# Minibinder substitutions against a Saccharopolyspora DUF4232 domain-containing protein

Target sequence: MVVNRHIGTRILQTSAGLLAAGALAGSALPAHAQDAPQPRDPRCHTSQLSGSMSRVDAGAGQRYADLTLTNSSGAYCTLYGYGGMQLVDDAGNPLPTEVTRTDNPGPTLIGLDPGESASASLHWTAVPHEGEGYPCQPTATGLEVIPPDETDWLPVAWTGGAVCGGGAIDESAYHQG

Starting binder sequence: MKKIKRLLAKLKYYSLDGKLLFERDSWFYFADEKYEPTDEQLIEFAKKRAKRHGITDYDVEILVEEER

Computed backbone of the complex, before any changes:
Amino acid sequence: MVVNRHIGTRILQTSAGLLAAGALAGSALPAHAQDAPQPRDPRCHTSQLSGSMSRVDAGAGQRYADLTLTNSSGAYCTLYGYGGMQLVDDAGNPLPTEVTRTDNPGPTLIGLDPGESASASLHWTAVPHEGEGYPCQPTATGLEVIPPDETDWLPVAWTGGAVCGGGAIDESAYHQG
Amino acid sequence: MKKIKRLLAKLKYYSLDGKLLFERDSWFYFADEKYEPTDEQLIEFAKKRAKRHGITDYDVEILVEEER
Repeated sequence: MVVNRHIGTRILQTSAGLLAAGALAGSALPAHAQDAPQPRDPRCHTSQLSGSMSRVDAGAGQRYADLTLTNSSGAYCTLYGYGGMQLVDDAGNPLPTEVTRTDNPGPTLIGLDPGESASASLHWTAVPHEGEGYPCQPTATGLEVIPPDETDWLPVAWTGGAVCGGGAIDESAYHQG
Repeated sequence: MKKIKRLLAKLKYYSLDGKLLFERDSWFYFADEKYEPTDEQLIEFAKKRAKRHGITDYDVEILVEEER
């Protein structure tokens, strides 16, 4: 079932110079128990994660890569499910992007100690669909990623080249291994 | 494990005199209703987008499509 709602608001500039205080992760945290991650464990927030793209595997117009989120904070946190994605150009302008979830793999609860990572398997095509030119769209240089359960994005360099089909990307759930 | 739900936010930014400046779609996935983005969180997200894009005075329209 799809539910639609509409939010409209006017934003006027206010002079609020809030400095984002850099958190220094100074202390080694004790390792959590070796038990499986628990649903009430703290989830990874966007500010705790950094993202990267794997080498792109290519063949017959098909493209595959892993999108990896790494816990770059000093605290254990968990991930569960899928992330949002938006292809962007050099200036940060949005490019067409259409994300489809796959179940290969589906969601599992992932625990990340500091420095650990989880990946989503990505698939797209570099073959123009009917009605597309060549190149099929402006080439993305960046990807804005919204982690599971989060409402903020983190930047990732996009090294995957053209994404045809109007920016169509298949995305697995985040997984380890 | 719980079924993952999706919220699609379609953002449209207008100048104060009504000219469309740019549009952006954003996907949010969440496993629990307590993590569903609130209107306030979506507005803050939209303000961050505008700041990234160098816009200071605007109207933003957010069309939300939820999968239940």

All structures and binding effects below were predicted by computation, so experiments might show something different.

## 1. Alanine 31 to isoleucine

The binder's Ala31, in a loop, rested against target Tyr80 and made a backbone hydrogen bond to target Asp149. The substitution was predicted to be tolerated, ranking about level with the starting design, which remained the running best. Isoleucine kept both interactions and added packing against Asp149, suggesting that extra bulk fitted here but brought no net benefit.

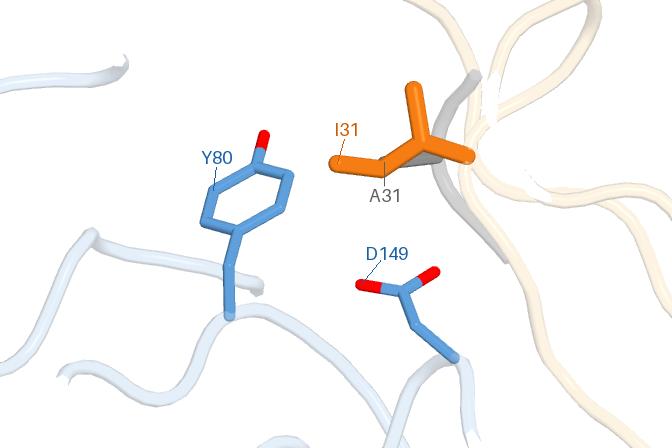
Alanine 31 to isoleucine beside target Tyr80 and Asp149, with the old side chain gray, the new one orange and target residues blue. The close-ups each come from a single predicted structure, whose polar contacts are dashed; only those that persist from model to model count as bonds in the text.

## 2. Tyrosine 58 to isoleucine

In the binder's third strand, Tyr58 paired its backbone with target Ile11 and leaned on that residue. The candidate was predicted to bind worse, and it could not be placed reliably on the target. Isoleucine suits strands, so the likelier cost was losing the broad aromatic ring.

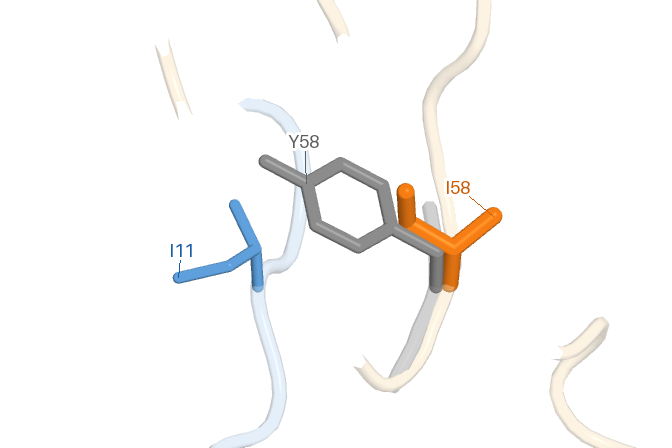
Tyrosine 58 to isoleucine next to target Ile11.

## 3. Leucine 63 to isoleucine and glutamate 67 to isoleucine

Both positions lay in the binder's third strand, where Leu63 grazed target Arg5 and Glu67 formed a salt bridge with target Arg101. The pair ranked worse, with an uncertain binding mode. Isoleucine cannot form a salt bridge, a plausible cause, although this candidate did not separate the two substitutions.

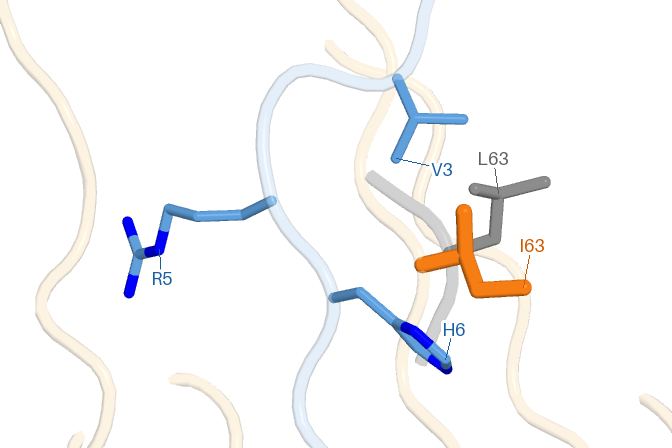
Leucine 63 to isoleucine near target Val3, Arg5 and His6.

## 4. Tyrosine 29 to phenylalanine

Tyr29, in the binder's second strand, lay against target Tyr82, Gly83, Gly84 and Arg101 and bonded backbone to backbone with Asp149. Removing its hydroxyl was predicted to be damaging, and no dependable complex emerged. The hydroxyl may have suited the polar surroundings of Arg101, but it had no identified hydrogen bond to explain the loss.

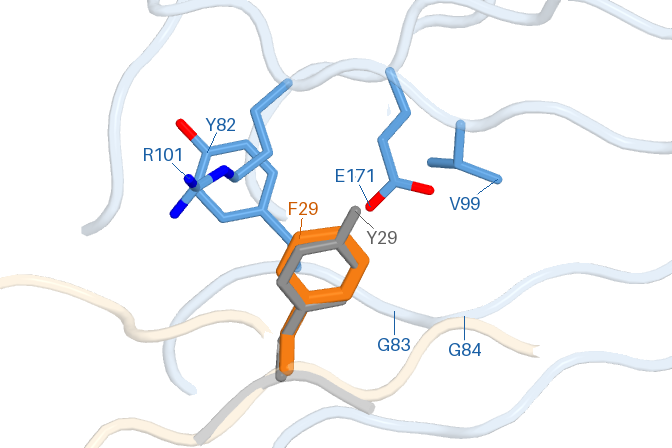
Tyrosine 29 to phenylalanine among target Tyr82, Gly83, Gly84 and Arg101.

## 5. Leucine 7 to alanine

Leu7, in the binder's first strand, only brushed target Arg5. The alanine candidate ranked worse, and its position on the target was uncertain. So faint a contact hardly explained this; leucine may instead have supported the binder's own fold.

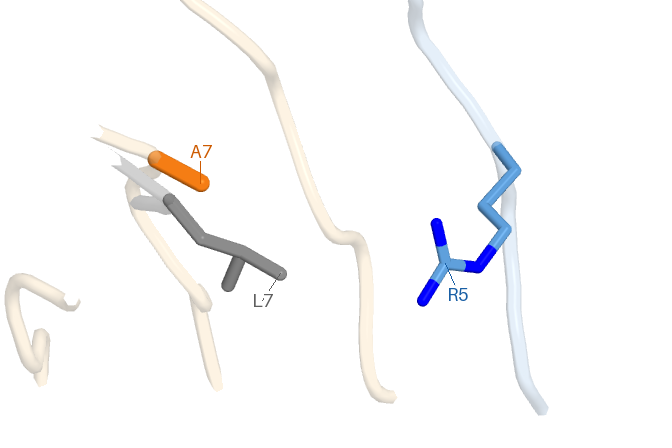
Leucine 7 to alanine near target Arg5.

## 6. Arginine 24 to tyrosine and tyrosine 58 to methionine

From the binder's second strand, Arg24 touched target Gln86 and Pro94, hydrogen-bonded to the Gly92 backbone and formed a salt bridge with Glu144. Binder Tyr58 sat against target Ile11. Predicted binding was worse, with no trustworthy arrangement of the two chains. Losing the positive charge, the ring at position 58, or both could have been responsible.

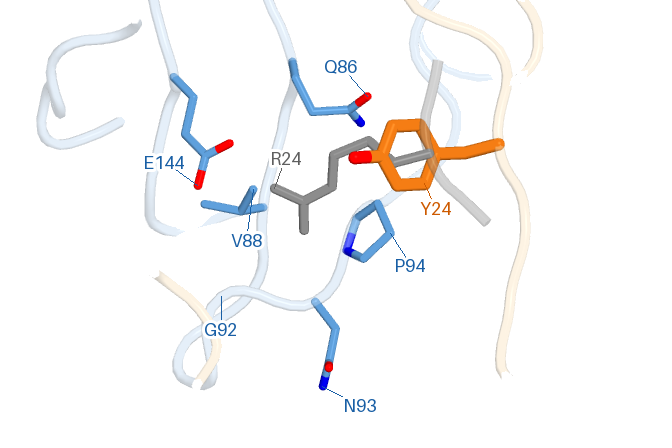
Arginine 24 to tyrosine near target Gln86, Gly92, Pro94 and Glu144.

## 7. Alanine 31 to serine

Binder Ala31 still touched target Tyr80 and bonded through its backbone to Asp149. Serine was predicted to be advantageous, and this candidate became the running best. It kept both interactions and added a side-chain hydrogen bond to Asp149. Since isoleucine had made no difference, the gain probably came from offering the aspartate a polar partner.

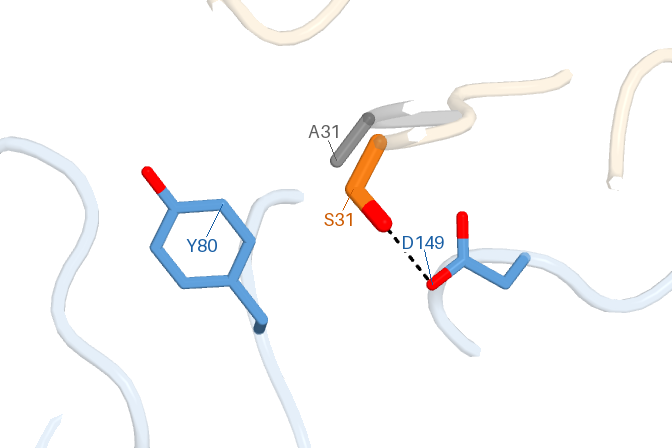
Alanine 31 to serine beside target Tyr80 and Asp149.

## 8. Glutamate 67 to methionine

Near the binder's C-terminus, Glu67 paired with the positive charge of target Arg101. The candidate ranked worse than the running best. Methionine found no lasting contact, and binder Trp27 also lost its hold on target Thr97, Glu98 and Val99. Together with candidate 3, this suggested that an acidic side chain suited position 67 better than a hydrophobic one.

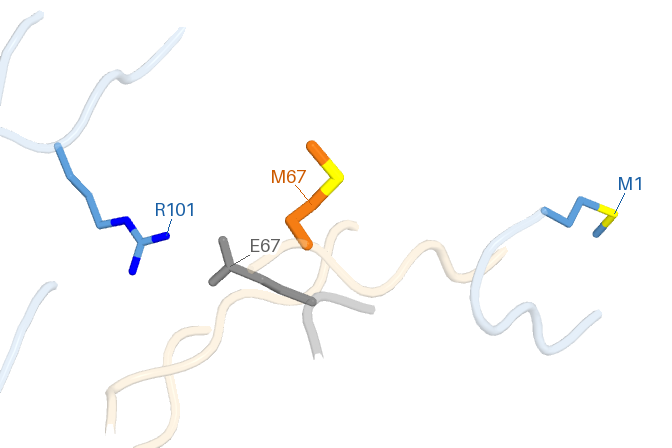
Glutamate 67 to methionine near target Met1 and Arg101.

## 9. Glutamine 41 to glutamate and arginine 49 to lysine

In the binder's helix, Gln41 rested on target Thr151 and Arg49 formed a salt bridge with target Glu144. This combination was predicted to bind far worse and gave no reliable complex. Lysine kept the positive charge with a shorter reach, while glutamate brought negative charge toward an acidic target loop. Either might have contributed.

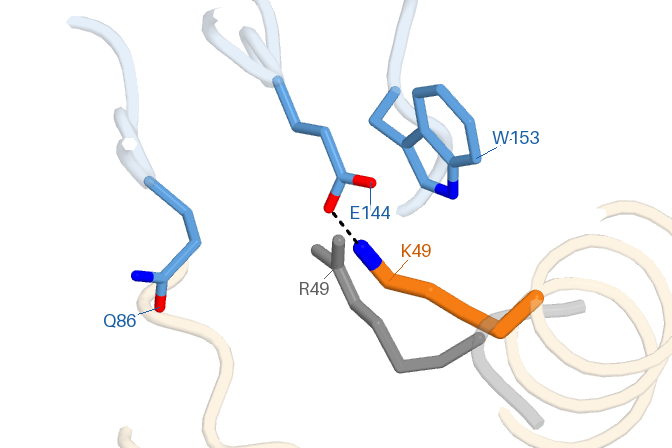
Arginine 49 to lysine near target Gln86, Glu144 and Trp153.

## 10. Glutamine 41 to glutamate and glutamate 61 to aspartate

Binder Gln41 contacted target Thr151, while Glu61, in the binder's third strand, skimmed target His6, Ile7 and Gly8. The candidate ranked far worse, leaving the binding mode unresolved. Aspartate is less suited to strands than glutamate, but the substitution shared with candidate 9 was the stronger suspect.

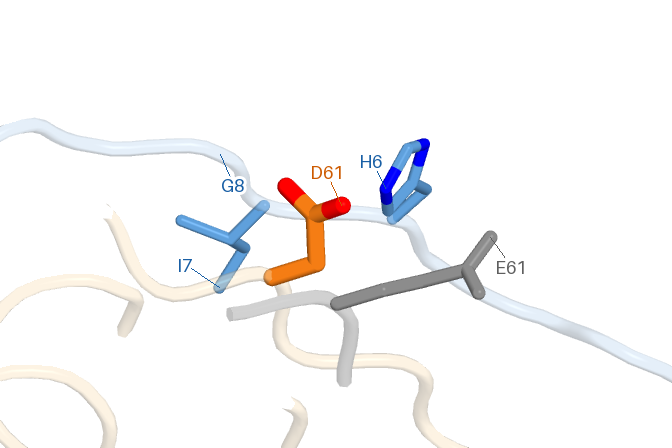
Glutamate 61 to aspartate near target His6, Ile7 and Gly8.

## 11. Glutamine 41 to glutamate

Here only binder Gln41, the neighbor of target Thr151, was changed. The substitution was predicted to be highly damaging, again without a dependable placement. Thr151 lies among target Asp149, Glu150 and Asp152, so charge repulsion was a likely reason. This substitution was enough to account for candidates 9 and 10, leaving the effects of Lys49 and Asp61 unknown.

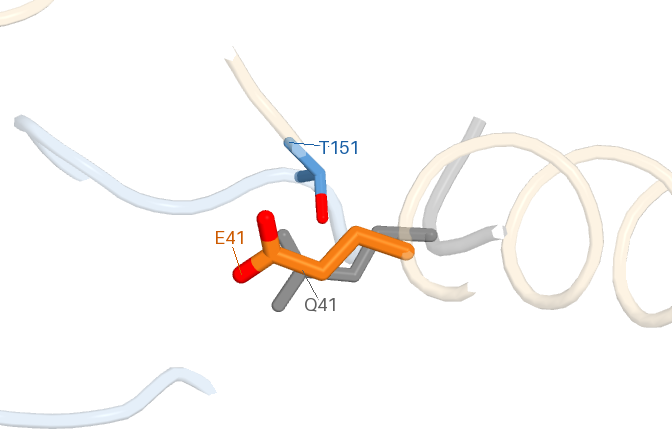
Glutamine 41 to glutamate next to target Thr151.

## 12. Phenylalanine 45 to lysine and valine 60 to methionine

Phe45, in the binder's helix, nestled against target Ile146 and Trp153, and binder Val60 paired its backbone with target Thr9. The candidate was predicted to bind far worse, and its docking was uncertain. A charged lysine probably suited the hydrophobic patch poorly, though replacing strand-favoring valine may also have mattered.

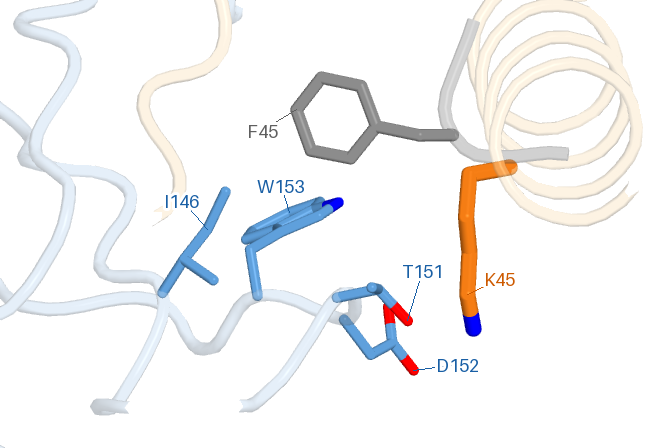
Phenylalanine 45 to lysine near target Ile146, Thr151, Asp152 and Trp153.

## 13. Phenylalanine 30 to tyrosine and arginine 52 to phenylalanine

Phe30, in the binder's second strand, lightly touched target Asp149. In the helix, binder Arg52 formed a salt bridge with target Glu144 and lay against Trp153. The pair ranked better and was carried forward as the running best.

Tyr30 remained a marginal contact, while Phe52 gave up the salt bridge and stayed against Trp153. Aromatic packing may have outweighed the lost charge, but neither substitution was tested alone. As in candidate 8, binder Pro37 gained a backbone hydrogen bond to target Arg5 and the Trp27 contacts disappeared, so those shifts did not track the outcome.

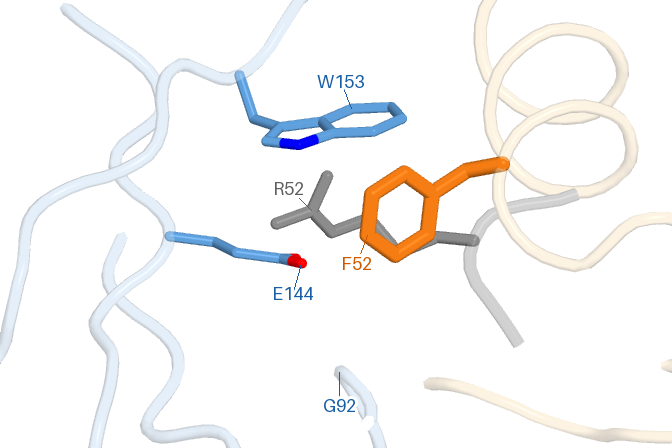
Arginine 52 to phenylalanine near target Gly92, Glu144 and Trp153.

## 14. Serine 26 to alanine and glutamate 36 to aspartate

Ser26, in the binder's second strand, grazed target Ile146, and the binder's loop residue Glu36 formed a salt bridge with target Arg5. The substitutions were predicted to be tolerated, ranking about the same, and the running best stayed unchanged. Ala26 still made little contact, and the shorter Asp36 lost the salt bridge. Binder Tyr30 gained packing on target Asp149 and hydrogen bonds to Thr151 and the Glu150 backbone, which may have compensated.

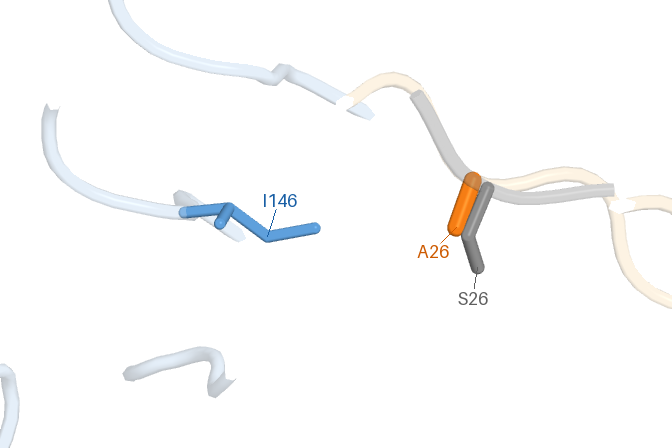
Serine 26 to alanine near target Ile146.

## 15. Glutamine 41 to leucine and glutamate 61 to serine

In the running best, binder Gln41 touched target Thr151, and binder Glu61 lay against target His6 and hydrogen-bonded to it. The candidate was predicted to bind worse. Leu41 kept the Thr151 contact, whereas Ser61 only skimmed target His6, Ile7 and Gly8. The cause could have been the lost His6 interaction or a hydrophobic side chain beside a polar loop.

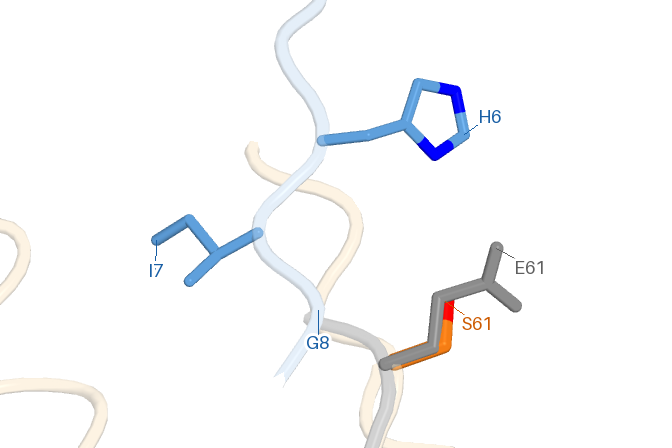
Glutamate 61 to serine near target His6, Ile7 and Gly8.

## 16. Phenylalanine 22 to histidine

Phe22, in the binder's second strand, rested on target Pro94. Histidine ranked better, making this candidate the running best. His22 only brushed target Asn93 and Pro94, and binder His53 gained contact with target Gly92. Binder Glu61 lost its interactions with target His6, which argued against their being essential. A more polar ring may have suited this edge of the interface, but the contacts did not clearly explain the gain.

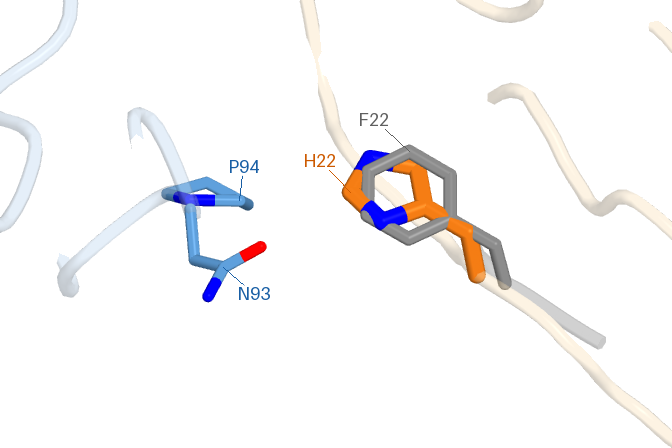
Phenylalanine 22 to histidine near target Asn93 and Pro94.

## The final design

Candidate 16 was the best overall. It ranked far better than the starting design and had a confidently predicted interface. It carried four substitutions: phenylalanine 22 to histidine, phenylalanine 30 to tyrosine, alanine 31 to serine and arginine 52 to phenylalanine.

Final binder sequence: MKKIKRLLAKLKYYSLDGKLLHERDSWFYYSDEKYEPTDEQLIEFAKKRAKFHGITDYDVEILVEEER

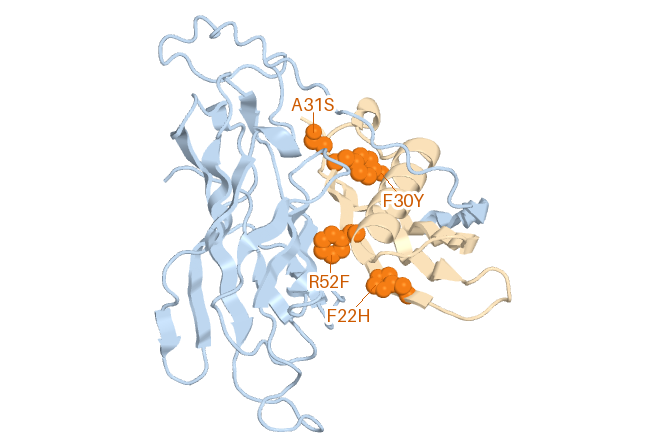
The final complex, with the target pale blue, the binder pale orange and the side chains that differ from the start shown as orange spheres.

## What the predictions favored

The modelled interface relied on backbone pairing between binder positions 58, 60, 62, 64, 66 and 68 and the target's N-terminal strand. Along that stretch, the predictions favored keeping tyrosine at 58 against target Ile11 and glutamate at 67 opposite target Arg101.

At the target's acidic loop, they favored a small hydrogen-bond donor, serine, at binder position 31 and neutral glutamine at 41. Tyrosine was preferred to phenylalanine at 29, and histidine to phenylalanine at 22. The best design also set aromatic Phe45 and Phe52 against target Trp153, with basic Arg24 and Arg49 facing target Glu144, though none of these four was tested alone.

The clearest thing to avoid was glutamate at binder position 41. The predictions also disfavored hydrophobic replacements at 67, removal of the ring at 58 and shrinking Leu7 to alanine, even though that residue made almost no contact with the target.